# Changes to a minibinder against ribonuclease VapC

The target was ribonuclease VapC.

Target sequence: MKLLIDTNIFLEVILEQEKVKEAQALLSQVEKHKFFISDYSLHSIGLLLFRRRQHEVFRRFLKDMILEAGVTVIALAAQEMEDIIQAAQQFGLDFDDAYQYAVAADYNLTIVSFDSDFDRTERGRKTPKDLLEG

Starting binder: SRRRREEFREEVRRFRERMREYRRASSSDRERILRELQRRRAVAYFYVFLFYLAVADDDDDDDDDDELDRRARELRRELRRLRREAESQ

Predicted structure:
């Protein structure tokens, strides 16, 4: 499947949070799925890691996950930014979720996220557990 | 953590075993094994990243970390060679 991986999935792995097992298991299925990350998520991960003084973790994330494992970075062009506003107004999403939704809608990707706010949307979401069971 | 180190050890072992099979293979099997190795490159890089996360913890949990770090550098070199070889095929 073509999967847009939300920020919280990557952070689950990086920070070893409660659902790390299912997030890791999904992300290891690089032969079964095509993984995408938005530029927004990449920026958010970078901000978090720099605040934690973990520059080398971010360098390794860029080299190993993005460049070598082939997680594809996607950005919205300026003319596509209106879609963020429309998603926020239509589904009651904050900027973060509306951005991710707009990327998924414009590129026809399945959203993978622990954030249930996407359940209000037309596209919905999958969790890592949902994809491991299917 | 200890689980991530073990997963990395296992991935290194699997990858090296398949590389040995590739080097020993007859011409008829060689292309098939190469395609399998190329598909597993992304998986290998994922486990290399997880290993780095485990080592980046504040605690030095494992006397083997220097050896595993050497194995990680060697694996990255082998993965780059494999990519170059596939591009020339």
């Amino acid at each position: 499947m073509k999967l847009l991986i939300d920020t919280n999935i990557f952070l689950e792995v990086i920070l070893e949070q409660e659902k790390v097992k299912e997030a890791q298991a999904l992300l290891s299925q690089v032969e079964k799925h095509k993984f995408f990350i938005s530029d927004y998520s990449l920026h958010s991960i970078g901000l978090l890691l720099f605040r934690r003084r973990q520059h080398e973790v971010f360098r390794r994330f860029l080299k190993d996950m993005i460049l070598e494992a082939g997680v594809t970075v996607i950005a919205l062009a300026a003319q596509e930014m209106e879609d963020i506003i429309q998603a926020a107004q239509q589904f009651g999403l904050d900027f973060d979720d509306a951005y991710q939704y707009a990327v998924a809608a414009d590129y026809n990707l399945t959203i993978v996220s622990f954030d249930s706010d996407f359940d209000r949307t037309e596209r919905g979401r999958k969790t890592p557990k949902d994809l491991l069971e299917g | 953590s200890r689980r991530r180190r073990e997963e990395f050890r296992e991935e290194v072992r699997r990858f090296r075993e398949r590389m040995r099979e590739y080097r020993r293979a007859s011409s008829s099997d060689r292309e098939r094994i190469l395609r399998e190795l190329q598909r597993r490159r992304a998986v290998a890089y994922f486990y290399v990243f997880l290993f780095y996360l485990a080592v980046a913890d504040d605690d030095d949990d494992d006397d083997d970390d220097d050896e595993l770090d050497r194995r990680a550098r060697e694996l990255r070199r082998e993965l780059r060679r494999l990519r170059r070889e596939a591009e020339s095929q």

All structures and binding effects described here are model predictions, and experiments might show otherwise.

## 1. S1T/R39L

Binder S1, at the N-terminus, grazed target E16, and R39 in helix 2 lay just within reach of target E31. By the model, the mutant was much less likely to bind than the starting design, which remained the parent. It could not be placed confidently on the target. Losing a positive charge near E31 may have mattered, but such marginal contacts hardly explained so large an effect.

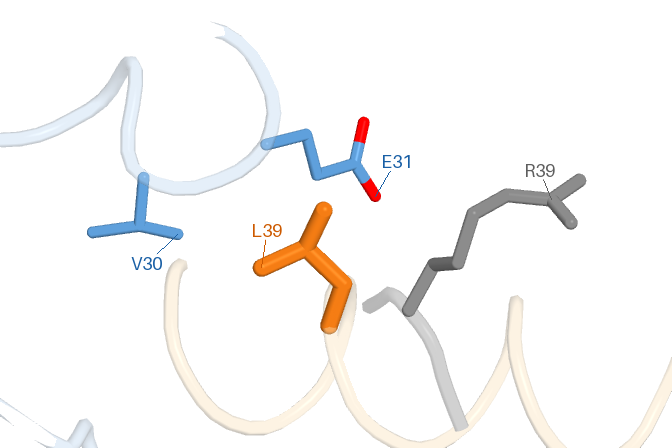
R39L near target V30 and E31, with the mutant laid onto the parent's pose, the old side chain gray, the new one orange and target residues blue. Dashes in these pictures mark polar contacts in a single prediction; the text goes by what most predictions agree on, which may be fewer bonds.

## 2. S1W/R4L/F49M/A56Q

Binder R4, in helix 1, formed a salt bridge with target E16 and hydrogen bonds to Q24 and the V13 backbone. In helix 2, F49 packed against target I14, R60, F61 and M65. S1 and A56 only brushed target E16 and V57, respectively.

The model rated this mutant much less likely to bind, and it was discarded. No reliable pose emerged. Leucine cannot make arginine's polar bonds, and methionine lacks a flat ring to lay against the hydrophobic patch, so either change could have contributed.

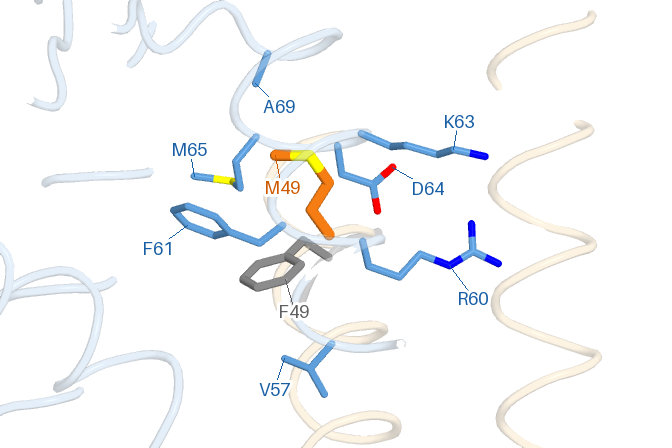
F49M beside target R60, F61 and M65, with the mutant overlaid on the parent's pose.

## 3. V48I/D57L

Both positions lay in binder helix 2, where V48 made slight contact with target D64 and D57 sat near the like-charged target E16. The mutant was more likely to bind, by the model, and became the parent.

I48 remained peripheral, whereas L57 packed against target Q54 and V57. Binder R76 stopped packing on target R60. Trading a repulsive carboxylate for a hydrophobic contact was the probable benefit, although D57L was not tested alone.

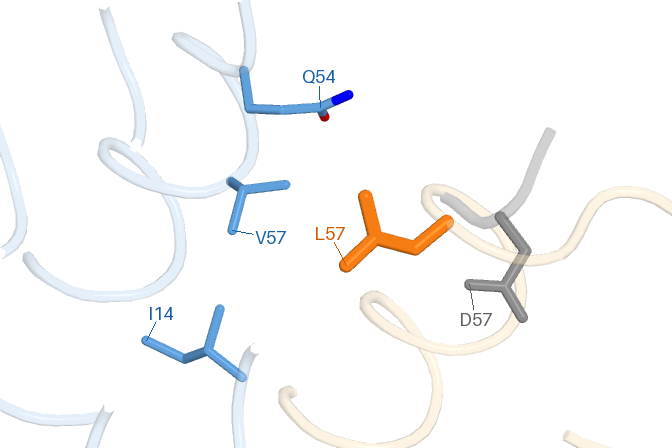
D57L with target I14, Q54 and V57.

## 4. S26G/D69L

Neither binder S26, in a loop, nor D69, in helix 3, had a steady contact with the target. The model judged the mutant more likely to bind, and both changes were carried forward.

The new residues also stayed off the interface. Elsewhere, binder R76 regained its packing on target R60, while R3 lost its packing on target K21. These shifts offered no clear explanation. Glycine suits turns and leucine favors helices, so the benefit may have come through the binder's own fold.

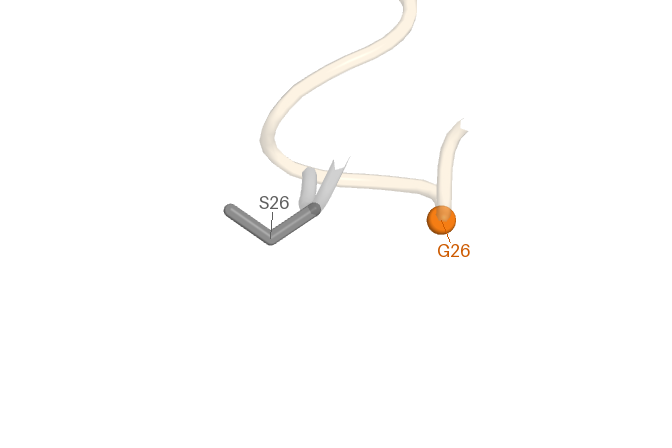
S26G, with no target residue near enough to be drawn.

## 5. S1N/R40Y/R41L/L53D

In binder helix 2, R41 formed a salt bridge with target E68, and L53 packed on target V13 and I14. S1 and R40 lightly touched target E16 and E31, respectively. Binding was predicted to be much less likely, so the parent was retained.

The mutant adopted a different pose, in which Y40 packed on target S28, D53 only grazed target V57, and N1 and L41 had no lasting contacts. A carboxylate facing a hydrophobic surface, together with the lost salt bridge, plausibly disfavored the original arrangement.

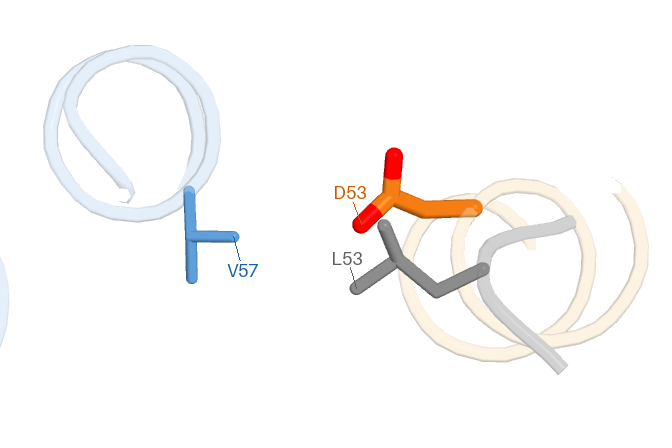
L53D near target V57, with the parent laid onto the mutant's pose.

## 6. E7Y/Y52K

Binder E7, in helix 1, just reached target Q24, while Y52 in helix 2 rested against target E56, V57 and R60. This mutant was much less likely to bind, according to the model, and was dropped. Its placement was uncertain. Lysine would have brought a positive charge next to target R60, a possible source of repulsion, but the bulky tyrosine at position 7 could also have interfered.

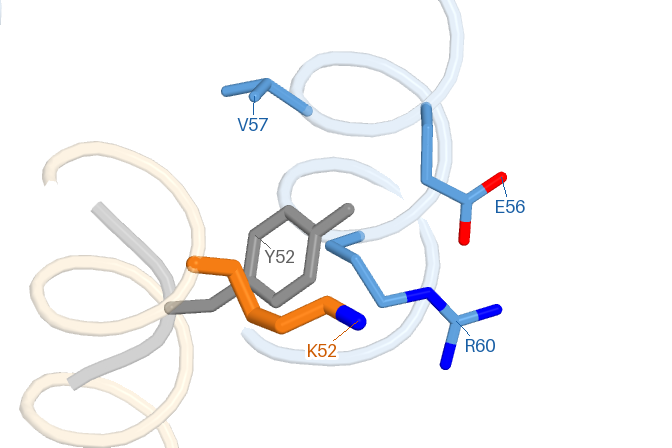
Y52K with target E56, V57 and R60.

## 7. S1Y/D58E

Binder S1 grazed target E16, and D58, in the loop after helix 2, lay close to that same acidic residue. The model found the mutant much less likely to bind, and neither change was kept. Y1 made no steady contact, and E58 preserved the like-charge pairing with E16. The contacts changed too little to account for the result.

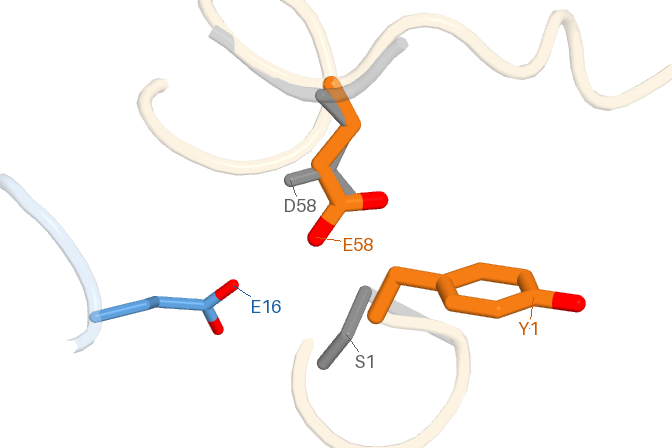
D58E and S1Y with target E16.

## 8. F49I/Y52F

These changes altered two aromatic residues of binder helix 2. F49 lay against target I14, R60, F61 and M65, and Y52 against target E56, V57 and R60. By the model, binding became much less likely, and the parent stood.

No dependable pose was obtained. Y52F removed only a hydroxyl, whereas F49I replaced a ring with a shorter, branched side chain. Poorer filling of the patch around target F61 and M65 was a reasonable, unconfirmed explanation.

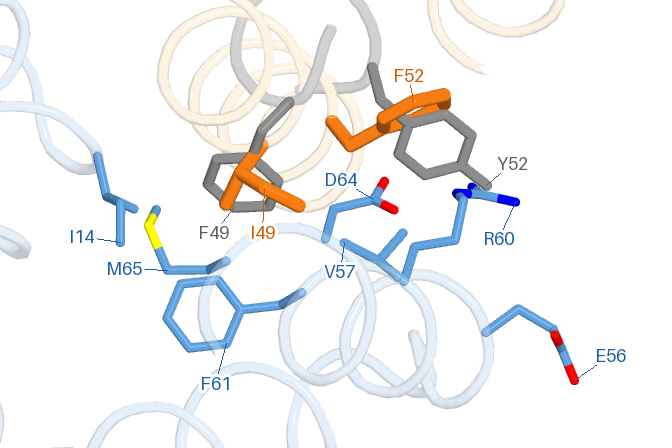
F49I and Y52F with target residues including I14, V57, R60, F61 and M65.

## 9. R40L/A42P/Y52S/A56I

Along binder helix 2, R40 brushed target E31, A42 packed on V30 and A69, Y52 covered E56, V57 and R60, and A56 skimmed Q54 and V57. The mutant was predicted to be more likely to bind and replaced the parent.

L40 and P42 kept their predecessors' contacts. S52 packed only on target R60, while I56 took over E56 and V57. Binder L53 shifted from target V13 to V57, Y45 gained target A69, R3 again packed on target K21, and R76 ceased packing on target R60. The smaller residue at 52 may have made room for isoleucine a helical turn away, though no change was isolated.

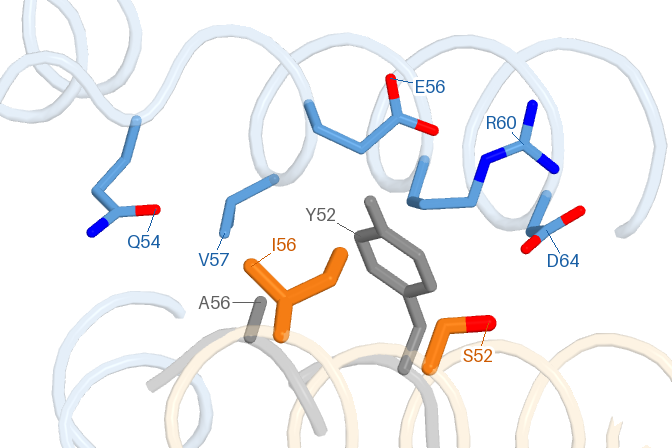
Y52S and A56I with target Q54, E56, V57, R60 and D64.

## 10. P42T/R76K

Binder P42 packed on target V30 and A69. R76, in helix 3, formed a salt bridge with target D64 while lying near target R60. The model made this mutant much less likely to bind, and it was set aside.

T42 kept the same packing partners, but K76 lost the salt bridge and remained near the positive R60. Binder Y45 also lost target D64, and L53 lost target I14. Lysine's shorter reach may have removed an attraction while leaving a repulsion, although an effect of replacing proline could not be excluded.

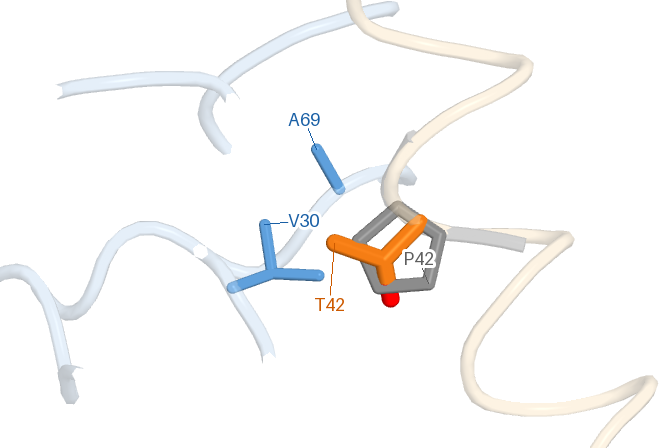
P42T with target V30 and A69.

## 11. Y22L/S52Y/I56A/R76Q

Binder Y22, in helix 1, had no steady target contact. S52 packed on target R60, I56 on target E56 and V57, and R76 paired with target D64. The mutant was much less likely to bind, by the model, and was not pursued.

It yielded no trustworthy pose. Since tyrosine 52 and alanine 56 had been compatible with earlier parents, their return seemed an incomplete explanation. Losing the charge at 76, or altering the binder's fold at 22, may have added to the effect.

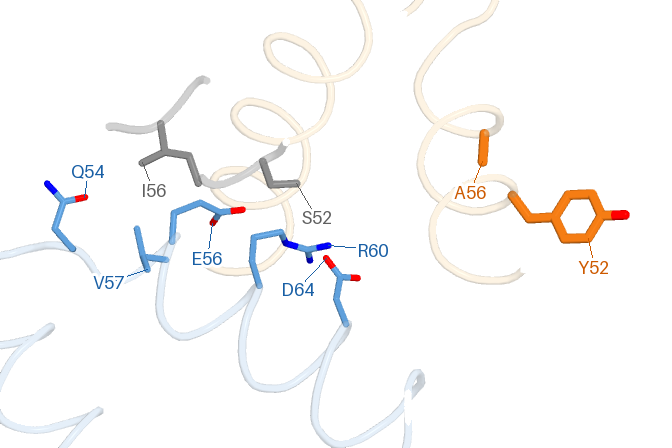
I56A and S52Y near target E56, V57 and R60, with the mutant superimposed on the parent's pose.

## 12. P42H/Y45L/L53I/R83L

Binder Y45, in helix 2, packed on target D64, E68 and A69 and hydrogen-bonded to E68, which also formed a salt bridge with R83 of binder helix 3. P42 contacted target V30 and A69, and L53 contacted target I14 and V57. The prediction was that this mutant was much less likely to bind, leaving the parent in place.

H42 and I53 retained their packing, H42 added a hydrogen bond to the target A69 backbone, and binder R39 packed on target E31. However, L45 lost both D64 and the hydrogen bond, and L83 disengaged. Removing polar partners from target E68 probably outweighed the gains.

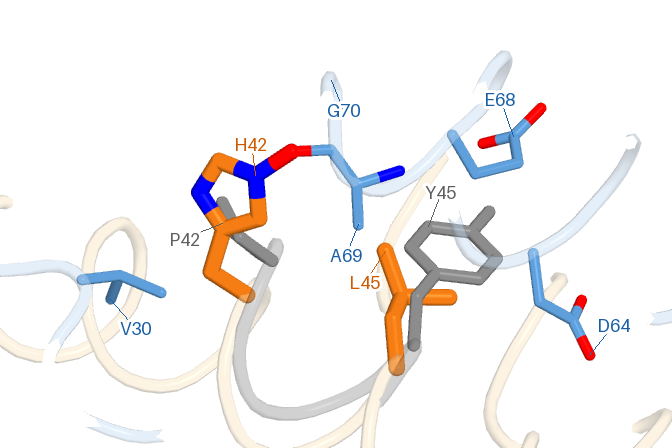
Y45L and P42H with target V30, D64, E68, A69 and G70.

## 13. A72E/L82V

Binder A72 and L82 both lay in helix 3, without steady target contacts. By the model, the mutant was more likely to bind, and it became the parent.

E72 formed a salt bridge with target R60, while V82 stayed clear of the target. Binder S52 gained a hydrogen bond to R60, and R76 came near the like-charged target K63. The glutamate probably helped by complementing R60 and perhaps holding it beside the serine, though V82 was not assessed separately.

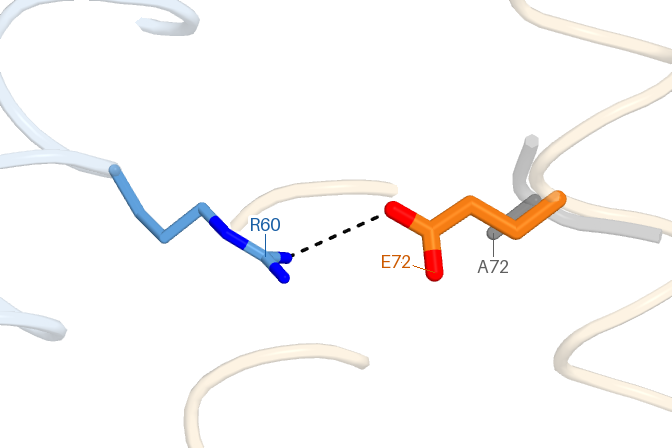
A72E with target R60.

## 14. R39L/Y45V/S52R/R83K

In the parent, binder R39 and R83 formed salt bridges with target E31 and E68, respectively. Y45 packed on target D64, E68 and A69, and S52 hydrogen-bonded to target R60. The model rated binding much less likely, and the changes were rejected.

Both salt bridges disappeared, with L39 only grazing target V30. V45 no longer reached A69, and R52 packed against the like-charged R60. Binder F49 exchanged target I14 for D64, while V43 and I56 lost target V30 and V57, respectively. Poorer charge matching and looser packing probably both contributed.

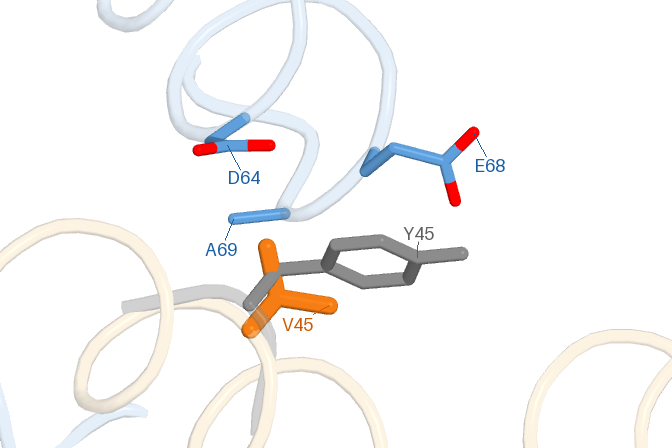
Y45V with target D64, E68 and A69.

## 15. R4K/V43I/F46Y/L53Y

Binder R4 bonded to target V13, E16 and Q24. In helix 2, V43 packed on target V30, F46 on Q24, L27, S28 and M65, and L53 on I14 and V57. This mutant was much less likely to bind in the model's estimate, so the parent was unchanged.

No pose was predicted with confidence. Each helix 2 change added bulk at a packed site and could have caused crowding. Lysine was also unlikely to reproduce the hydrogen bonds of arginine's guanidinium group.

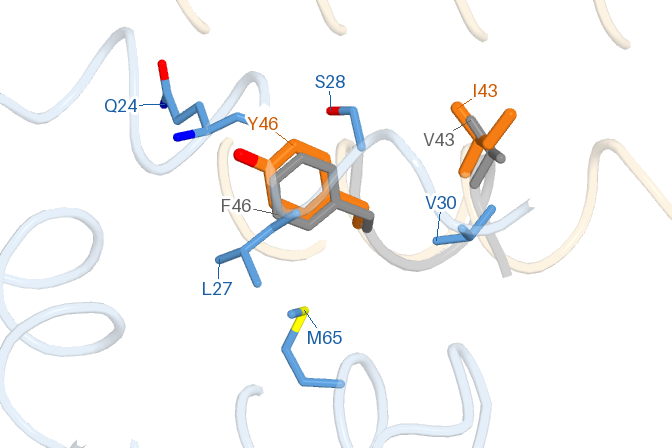
F46Y and V43I with target Q24, L27, S28, V30 and M65.

## 16. F46R/S52D/L57A/R76L

Binder F46 sat against target Q24, L27, S28 and M65, and L57 against target Q54 and V57. S52 hydrogen-bonded to target R60, and R76 paired with target D64. The model considered the mutant much less likely to bind, and it was discarded.

Its position on the target was unresolved. Aspartate might have suited R60, but arginine at 46 would have put a charge against hydrophobic L27 and M65. The other changes trimmed a packing side chain and removed a salt-bridge partner.

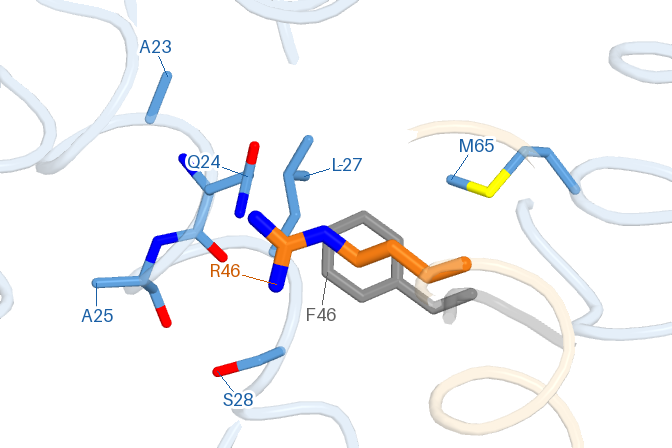
F46R near target Q24, L27, S28 and M65, with the mutant placed on the parent's pose.

## 17. S28E/E31R

Binder S28 and E31, early in helix 2, made no persistent contact with the target. The mutant was about as likely to bind as the parent, by the model, and the parent was kept. Neither new side chain engaged the target, which suggested that this part of the helix could tolerate altered charges.

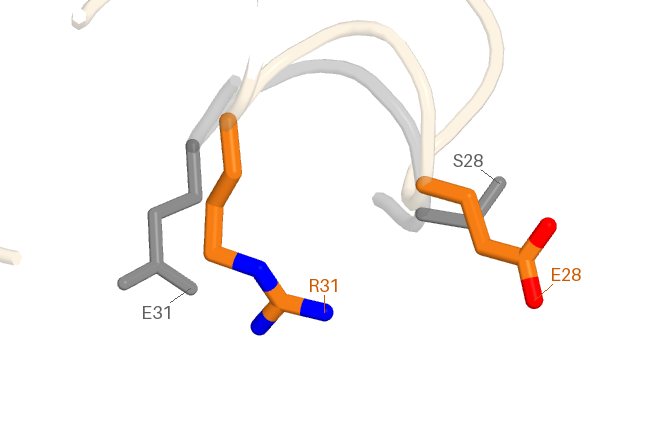
Binder changes S28E and E31R, with no target residue within drawing range.

## 18. L57E/R83Y

Binder L57 packed on target Q54 and V57, and R83 formed a salt bridge with target E68. By the model, the mutant was less likely to bind, and it was not adopted.

E57 gave up the packing and lay near target E16, recreating the like-charge pairing of the original aspartate. Y83 had no steady contact. Binder D58 was no longer close to E16, but that relief apparently did not offset the losses.

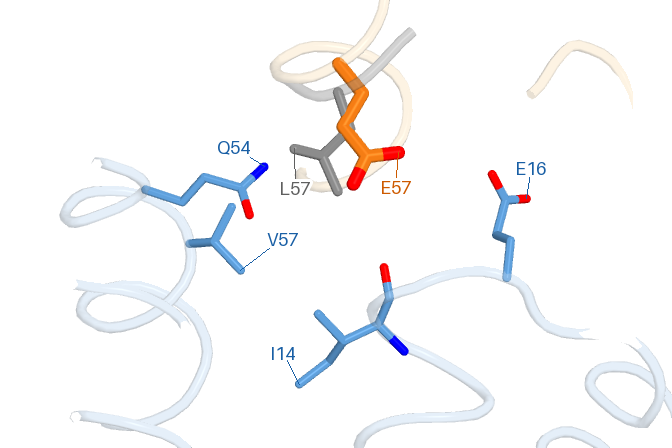
L57E with target I14, E16, Q54 and V57.

## Final design and what the predictions favored

Mutant 13 was the best design, combining V48I/D57L, S26G/D69L, R40L/A42P/Y52S/A56I and A72E/L82V. By the model, it was much more likely to bind than the starting design, and its interface was predicted with confidence.

Final binder: SRRRREEFREEVRRFRERMREYRRAGSSDRERILRELQRLRPVAYFYIFLFSLAVILDDDDDDDDDELLRRERELRRELRRVRREAESQ

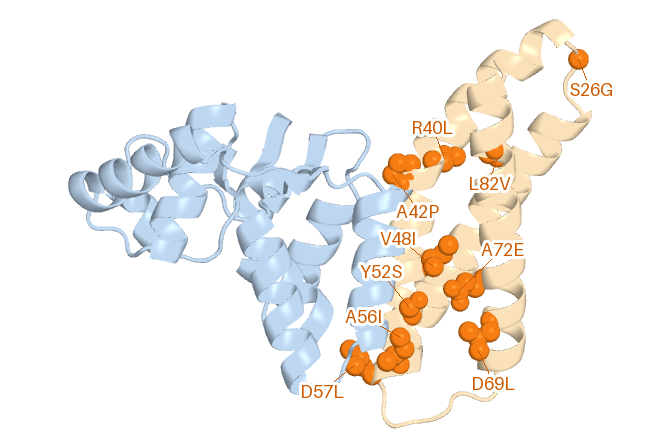
The final complex, with the target pale blue, the binder pale orange and side chains differing from the start shown as orange spheres.

The predictions favored a hydrophobic face on binder helix 2. Phenylalanines at 46 and 49 covered target I14, L27, F61 and M65, while aliphatic L53, I56 and L57 gathered around target V57. At the other end, P42 and V43 met target V30, and Y45 spanned target D64, E68 and A69.

Around this face, the model favored complementary polar groups. Binder arginines at 4, 39 and 76 paired with target E16, E31 and D64, respectively, and those at 41 and 83 with target E68. Target R60 was matched by a glutamate at binder position 72 and a small hydrogen-bonding serine at 52.

The predictions argued against charges at binder positions 46 and 53, acids at 57, positive residues at 52, and replacing F46, F49, Y45 or the salt-bridging arginines, even with similar side chains. Every mutant carried several changes, so these preferences were inferences from combinations.